# Nanobody variants against a lipocalin-like domain-containing protein

The target is a lipocalin-like domain-containing protein from Azospirillum: MTAARRCKVLGKWRLTEADQWDRAYLDLVEPAYIRFDEDGRSEMVFGALQADLGCETGVSIIFFDFEGNDEMTSIHGTGTAELAEDESLEVEISIHHGDEILIKAHRW

The starting nanobody, numbered sequentially along its chain: QLQLVESGGGLVQAGGSLRLSCTASGSVSQMGWFRQGPGKEREFVAYIRVSDGKTYYADSVKGRFTISRDNAKNTLYLQMNSLKSEDTAVYYCAAYPDNEFYTMVWGKGTRVTVSS

Backbone model:
Amino acid sequence: MTAARRCKVLGKWRLTEADQWDRAYLDLVEPAYIRFDEDGRSEMVFGALQADLGCETGVSIIFFDFEGNDEMTSIHGTGTAELAEDESLEVEISIHHGDEILIKAHRW
Amino acid sequence: QLQLVESGGGLVQAGGSLRLSCTASGSVSQMGWFRQGPGKEREFVAYIRVSDGKTYYADSVKGRFTISRDNAKNTLYLQMNSLKSEDTAVYYCAAYPDNEFYTMVWGKGTRVTVSS
């Protein structure tokens, strides 16, 4: 039993602010979120993007890859999600051949 | 498939230093170090994003370990200073390829033993 080593980033997070996008875009289809589960069902949704995540965890950070769709276009990339001192989450997303986006999230 | 080759592990006394190296056979977007101590689960140590050099560290190693990268040699380094017995572990290099194979790739690991 390694409960003291559990990742503090697990769970569902509301994506609230992005450095390149306004809230209307983030929530274009539904309220934007990222969800980290230990059982391999991690996912994220923002704008028209929906993606499944593969994760490697530390105590206060997750490194992930993602694959999904932005409407009819396949999209993939990598990212990080790091717990901040104010208990918010800083999410960085790097879309392969695309933008790098910094997103602020709060536990949902 | 991307290959990662680690080196630099060994036996060192507490308070000492080691430098680990990891050479990648192809382009990578992110690289890092994880470790697994005796009887423990693998844990994050340090990580670097290749595009801008941003680094991340586990709290247990901040101030003691420094991750860096030589882009020309496609080689990742971990400078480990002020080593403690709890740093004893097998250290694994890991990377996300910068291509269409996007899952994390792992090296075989290099053993670090810190004697008290």

All structures and outcomes here are model predictions, untested by experiment.

## Step 1

Q: What does Asp52Asn do to the starting binder?

A: It is predicted to bind far more tightly, and becomes the incumbent, the design that later changes build on. Asp52 has no stable contact, and Asn52 only grazes target Glu92, but binder Arg49 gains hydrogen bonds to target Thr80, Ser94 and the Glu92 backbone. Removing a negative charge near a glutamate probably eases repulsion and lets the arginine settle.

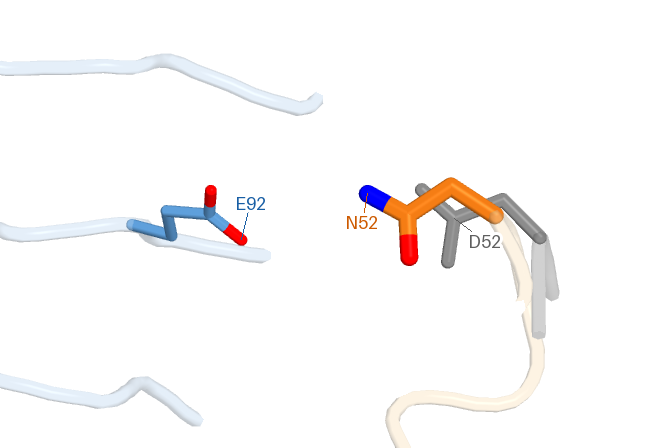
Asp52Asn near target Glu92, with the old side chain gray, the new one orange and the target blue. These views use one predicted model apiece and draw its polar contacts as dashes; the discussion ignores those that don't recur across predictions.

## Step 2

Q: How does Tyr102Lys fare?

A: It underperforms the incumbent in silico. Tyrosine lies against target Asp65, Glu67 and His76 and hydrogen-bonds to Glu67. Lysine forms a salt bridge with Glu67 but loses His76, so complementary charge appears insufficient here.

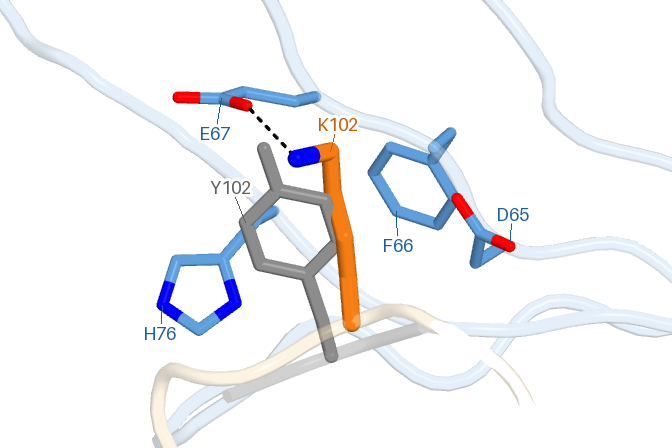
Tyr102Lys with target Asp65, Glu67 and His76.

## Step 3

Q: What comes of Met104Leu?

A: Predicted binding is weaker, so methionine stays. Both side chains touch target Glu56. Elsewhere, binder Arg49 loses its hydrogen bond to target Thr80, while binder Asn52 gains one to target Glu92. Flexible, unbranched methionine may fit better, though the contacts give no clear cause.

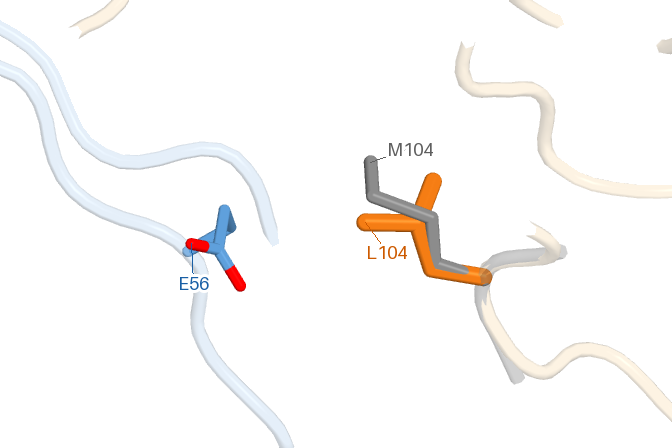
Met104Leu beside target Glu56.

## Step 4

Q: What happens with Gln30Leu?

A: It underperforms by a wide margin in silico. Glutamine hydrogen-bonds to target Thr78, which a leucine side chain cannot do. The variant has no reliably modelled binding position, so blaming that bond is an inference.

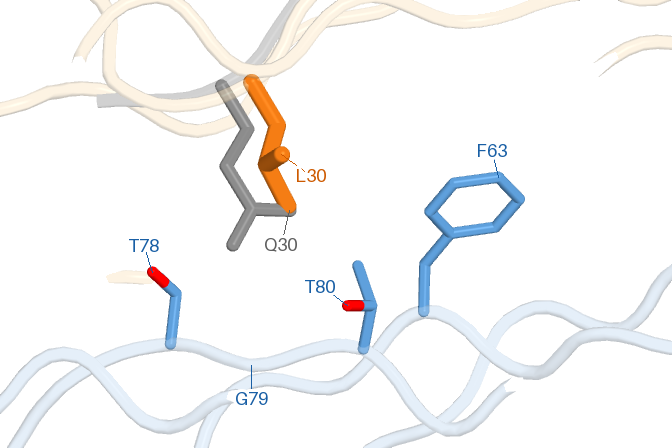
Gln30Leu with target Thr78, Gly79 and Thr80.

## Step 5

Q: How does Tyr96Val compare with the incumbent?

A: It is predicted to bind far more weakly. Tyrosine rests against target Phe63, Phe64, Asp65 and Thr78, and hydrogen-bonds to the backbones of Phe63 and Asp65. The valine complex is too uncertain to show what replaces these contacts.

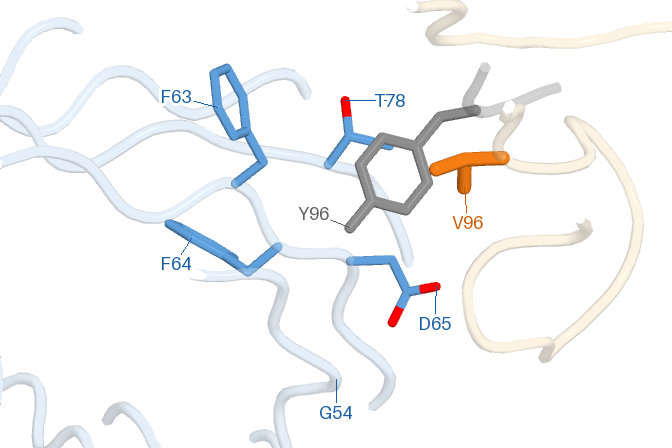
Tyr96Val with target Phe63, Phe64, Asp65 and Thr78.

## Step 6

Q: And Tyr96Pro, at the same position?

A: It roughly ties in silico, and tyrosine stays. Proline touches only target Asp65. Binder Gln30 trades its hydrogen bond to target Thr78 for packing there and a bond to the target Phe64 backbone, while binder Arg49 loses hydrogen bonds. The rearrangement may partly compensate for the missing ring.

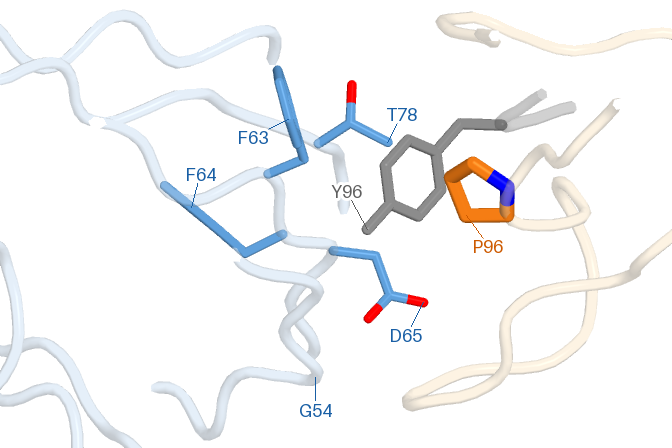
Tyr96Pro with target Phe64, Asp65 and Thr78.

## Step 7

Q: What is the effect of Tyr102Trp?

A: Predicted binding is about the same, and the incumbent stands. Tryptophan covers target Asp65, Glu67 and His76 as tyrosine does, but lacks the hydrogen bond to Glu67, suggesting that this bond is dispensable.

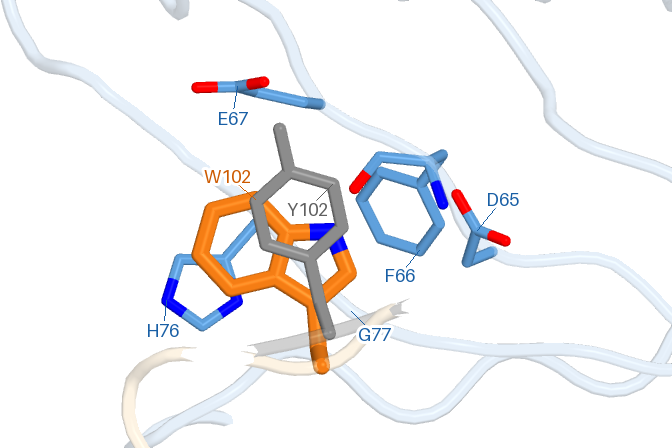
Tyr102Trp with target Asp65, Glu67 and His76.

## Step 8

Q: Where does Tyr102Ser leave the design?

A: It outperforms the incumbent in silico and is carried forward. Serine gives up tyrosine's contacts and merely brushes target Asp65. However, binder Phe101 now packs against Asp65, binder Tyr96 gains a hydrogen bond to it, and binder Asn52 bonds to target Glu92. Unlike lysine or tryptophan, a small residue may leave its neighbours room to approach.

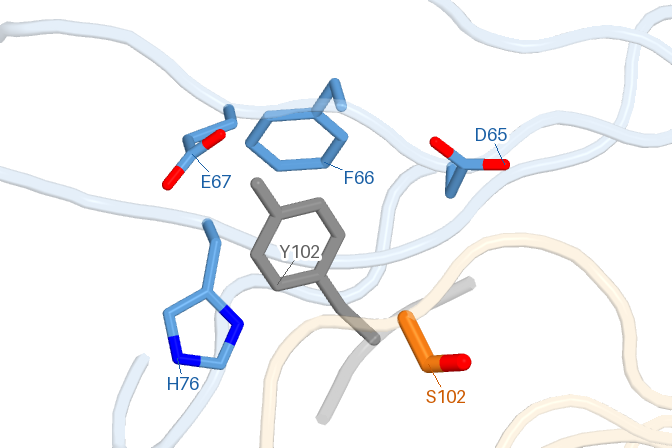
Tyr102Ser with target Asp65, Glu67 and His76.

## Step 9

Q: How does Gln30Phe turn out?

A: Much weaker binding is predicted. The ring lies against target Thr78 and Gly79, but glutamine's hydrogen bond to Thr78 is gone, and binder Arg49 and Tyr96 also lose hydrogen bonds. As with leucine, a nonpolar side chain seems a poor partner for this threonine's hydroxyl.

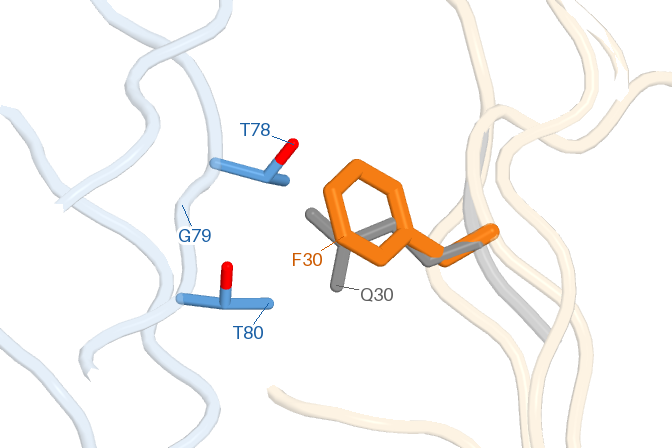
Gln30Phe with target Thr78, Gly79 and Thr80.

## Step 10

Q: What does Phe101Gly do?

A: The variant greatly underperforms in silico. Phenylalanine spans target Asp65, Phe66, Glu67 and His76, whereas glycine scarcely reaches His76. Binder Tyr96 also loses a hydrogen bond to target Asp65. The lost packing is the likely cost, perhaps along with a floppier loop.

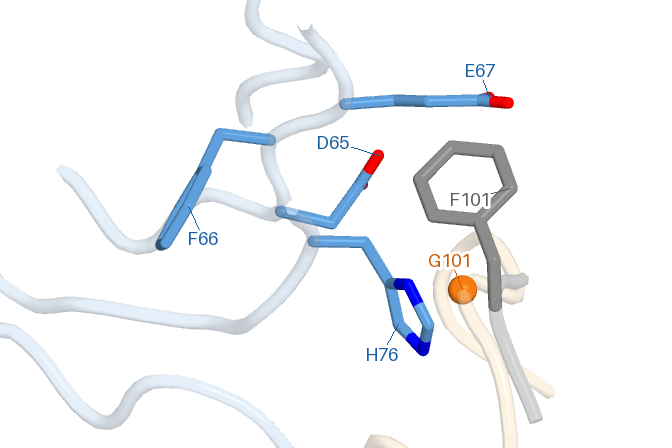
Phe101Gly with target Asp65, Phe66, Glu67 and His76.

## Step 11

Q: What about Tyr96Gln?

A: It comes out about level in silico and is not adopted. Glutamine gives up most of tyrosine's packing, but still touches target Thr78 and hydrogen-bonds to the target Phe64 backbone. Binder Ser29 takes over from Gln30 in bonding to Thr78, so gains may offset losses.

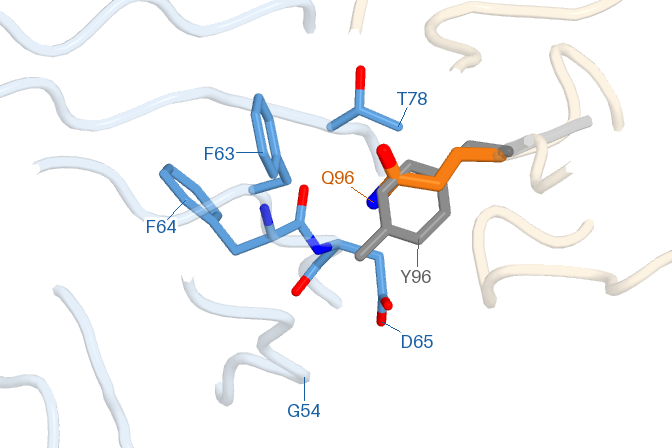
Tyr96Gln with target Phe63, Phe64, Asp65 and Thr78.

## Step 12

Q: How does the design respond to Phe101Tyr?

A: Predicted binding is essentially unchanged, so phenylalanine remains. Tyrosine covers the same target residues and adds a hydrogen bond to Asp65. Taken with the glycine result, this suggests that the ring matters and the hydroxyl adds little.

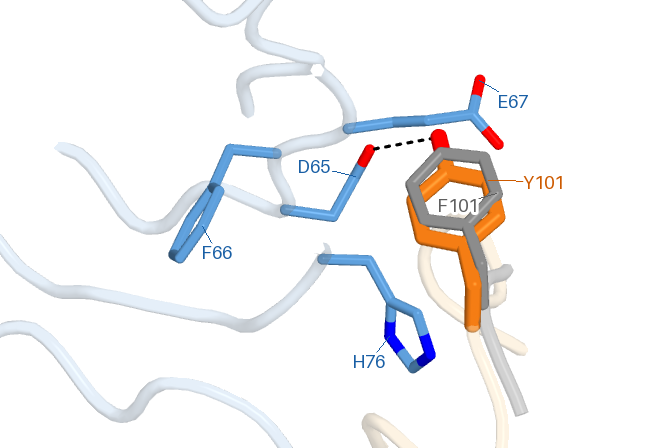
Phe101Tyr with target Asp65, Phe66, Glu67 and His76.

## Step 13

Q: What does Gln30Leu do now that the binder carries Ser102?

A: Again it is predicted to bind far more weakly. Leucine touches target Thr80 instead of bonding to Thr78. Binder Phe34 and Tyr96 lose their packing against target Phe63, and binder Arg42 loses a salt bridge to target Glu56. Glutamine may therefore help position the wider interface.

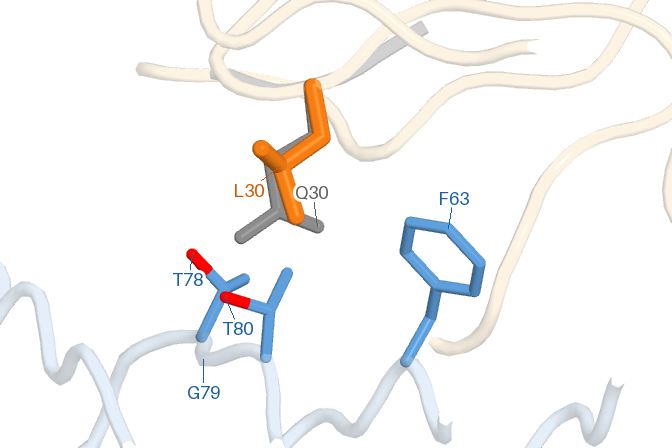
Gln30Leu with target Phe63, Thr78 and Thr80.

## Step 14

Q: What follows from Tyr96Trp?

A: In silico, it underperforms heavily. Tryptophan keeps tyrosine's packing partners and adds target Gly54, but loses the hydrogen bonds to target Asp65. Proline and glutamine are tolerated without those bonds, so shape is a likelier cause: bulky tryptophan and branched valine may each fit awkwardly.

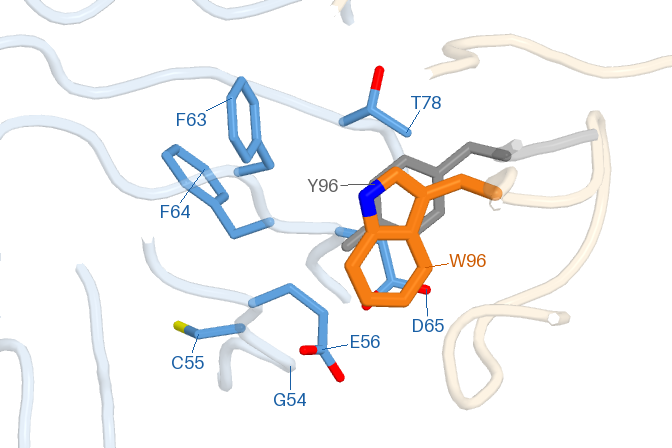
Tyr96Trp with target Gly54, Phe63, Phe64, Asp65 and Thr78.

## Step 15

Q: How does Thr103Gly fare?

A: It is predicted to bind more tightly and becomes the incumbent. Threonine hardly meets target Asp65, whereas glycine hydrogen-bonds to it through its own backbone. Binder Ser29 and Gln30 gain contacts with target Thr78, although binder Arg42, Arg49 and Asn52 lose polar contacts. Shedding the side chain plausibly lets the loop sit closer.

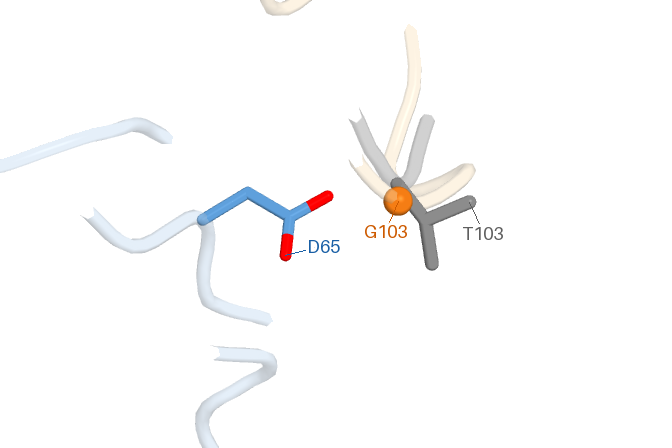
Thr103Gly beside target Asp65.

## Step 16

Q: What is the result of Gly103Lys?

A: It underperforms the incumbent by far in silico. Lysine forms a salt bridge with target Asp65, but the backbone hydrogen bond disappears, and binder Ser29 and Gln30 stop packing against target Thr78. A close fit appears to count for more than charge pairing.

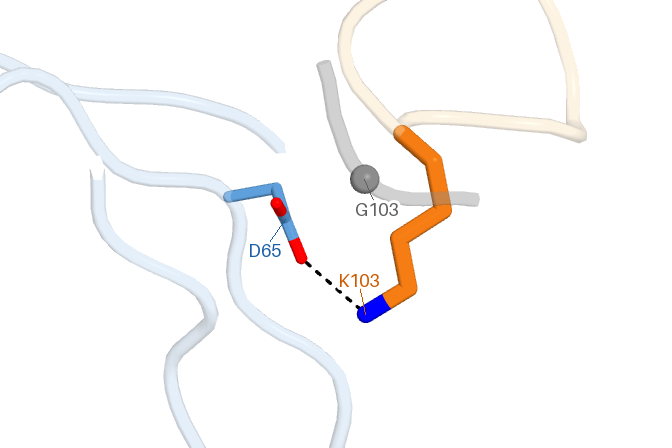
Gly103Lys beside target Asp65.

## Step 17

Q: What happens with Met104Tyr?

A: Predicted binding is far weaker, and the incumbent holds. Methionine rests against target Glu56, while the tyrosine variant cannot be placed on the target with confidence. As with leucine, the site may prefer a slender, flexible chain.

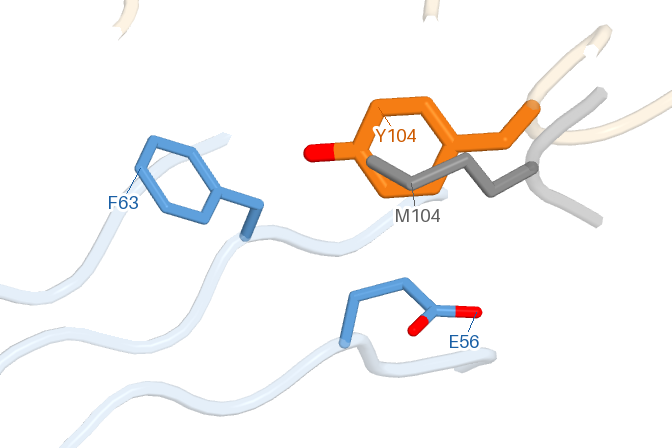
Met104Tyr with target Glu56 and Phe63.

## What this target wants from a binder

The best design of the series carries Asp52Asn, Tyr102Ser and Thr103Gly, and far outperforms the start in silico: QLQLVESGGGLVQAGGSLRLSCTASGSVSQMGWFRQGPGKEREFVAYIRVSNGKTYYADSVKGRFTISRDNAKNTLYLQMNSLKSEDTAVYYCAAYPDNEFSGMVWGKGTRVTVSS

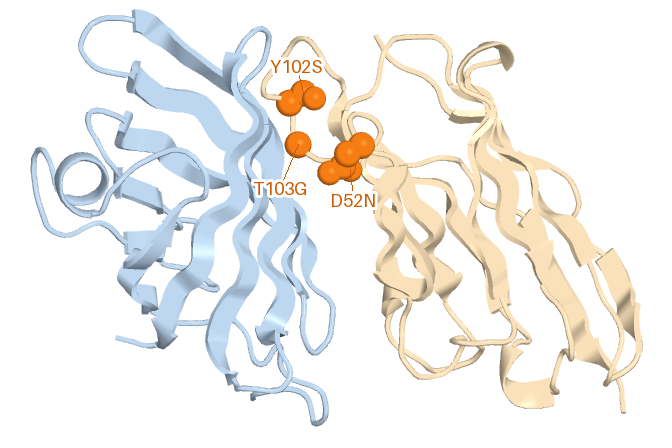
The final complex, with the target pale blue, the binder pale orange and side chains that differ from the start as orange spheres.

The predictions favor a binder loop that lies close to target Asp65. That means an aromatic ring at binder position 101, followed by small residues, serine at 102 and glycine at 103, whose backbones hydrogen-bond to Asp65 in the final model. They also favor glutamine at 30 to bond with target Thr78, neutral asparagine at 52 near target Glu92, and methionine at 104 against target Glu56. Tyrosine suits position 96, though proline and glutamine do about as well.

In the final model, binder Phe34, Phe44 and Tyr47 gather on target Phe63. Binder Arg49, Ser51, Lys54 and Tyr56 engage the acidic patch of target Glu90, Glu92 and Glu100. These positions are never varied, so their importance is inferred from contacts alone.

The predictions disfavor aspartate at binder position 52, leucine or phenylalanine at 30, valine or tryptophan at 96, glycine at 101, and leucine or tyrosine at 104. They also disfavor lysine at 102 or 103, even though it forms a salt bridge at either position.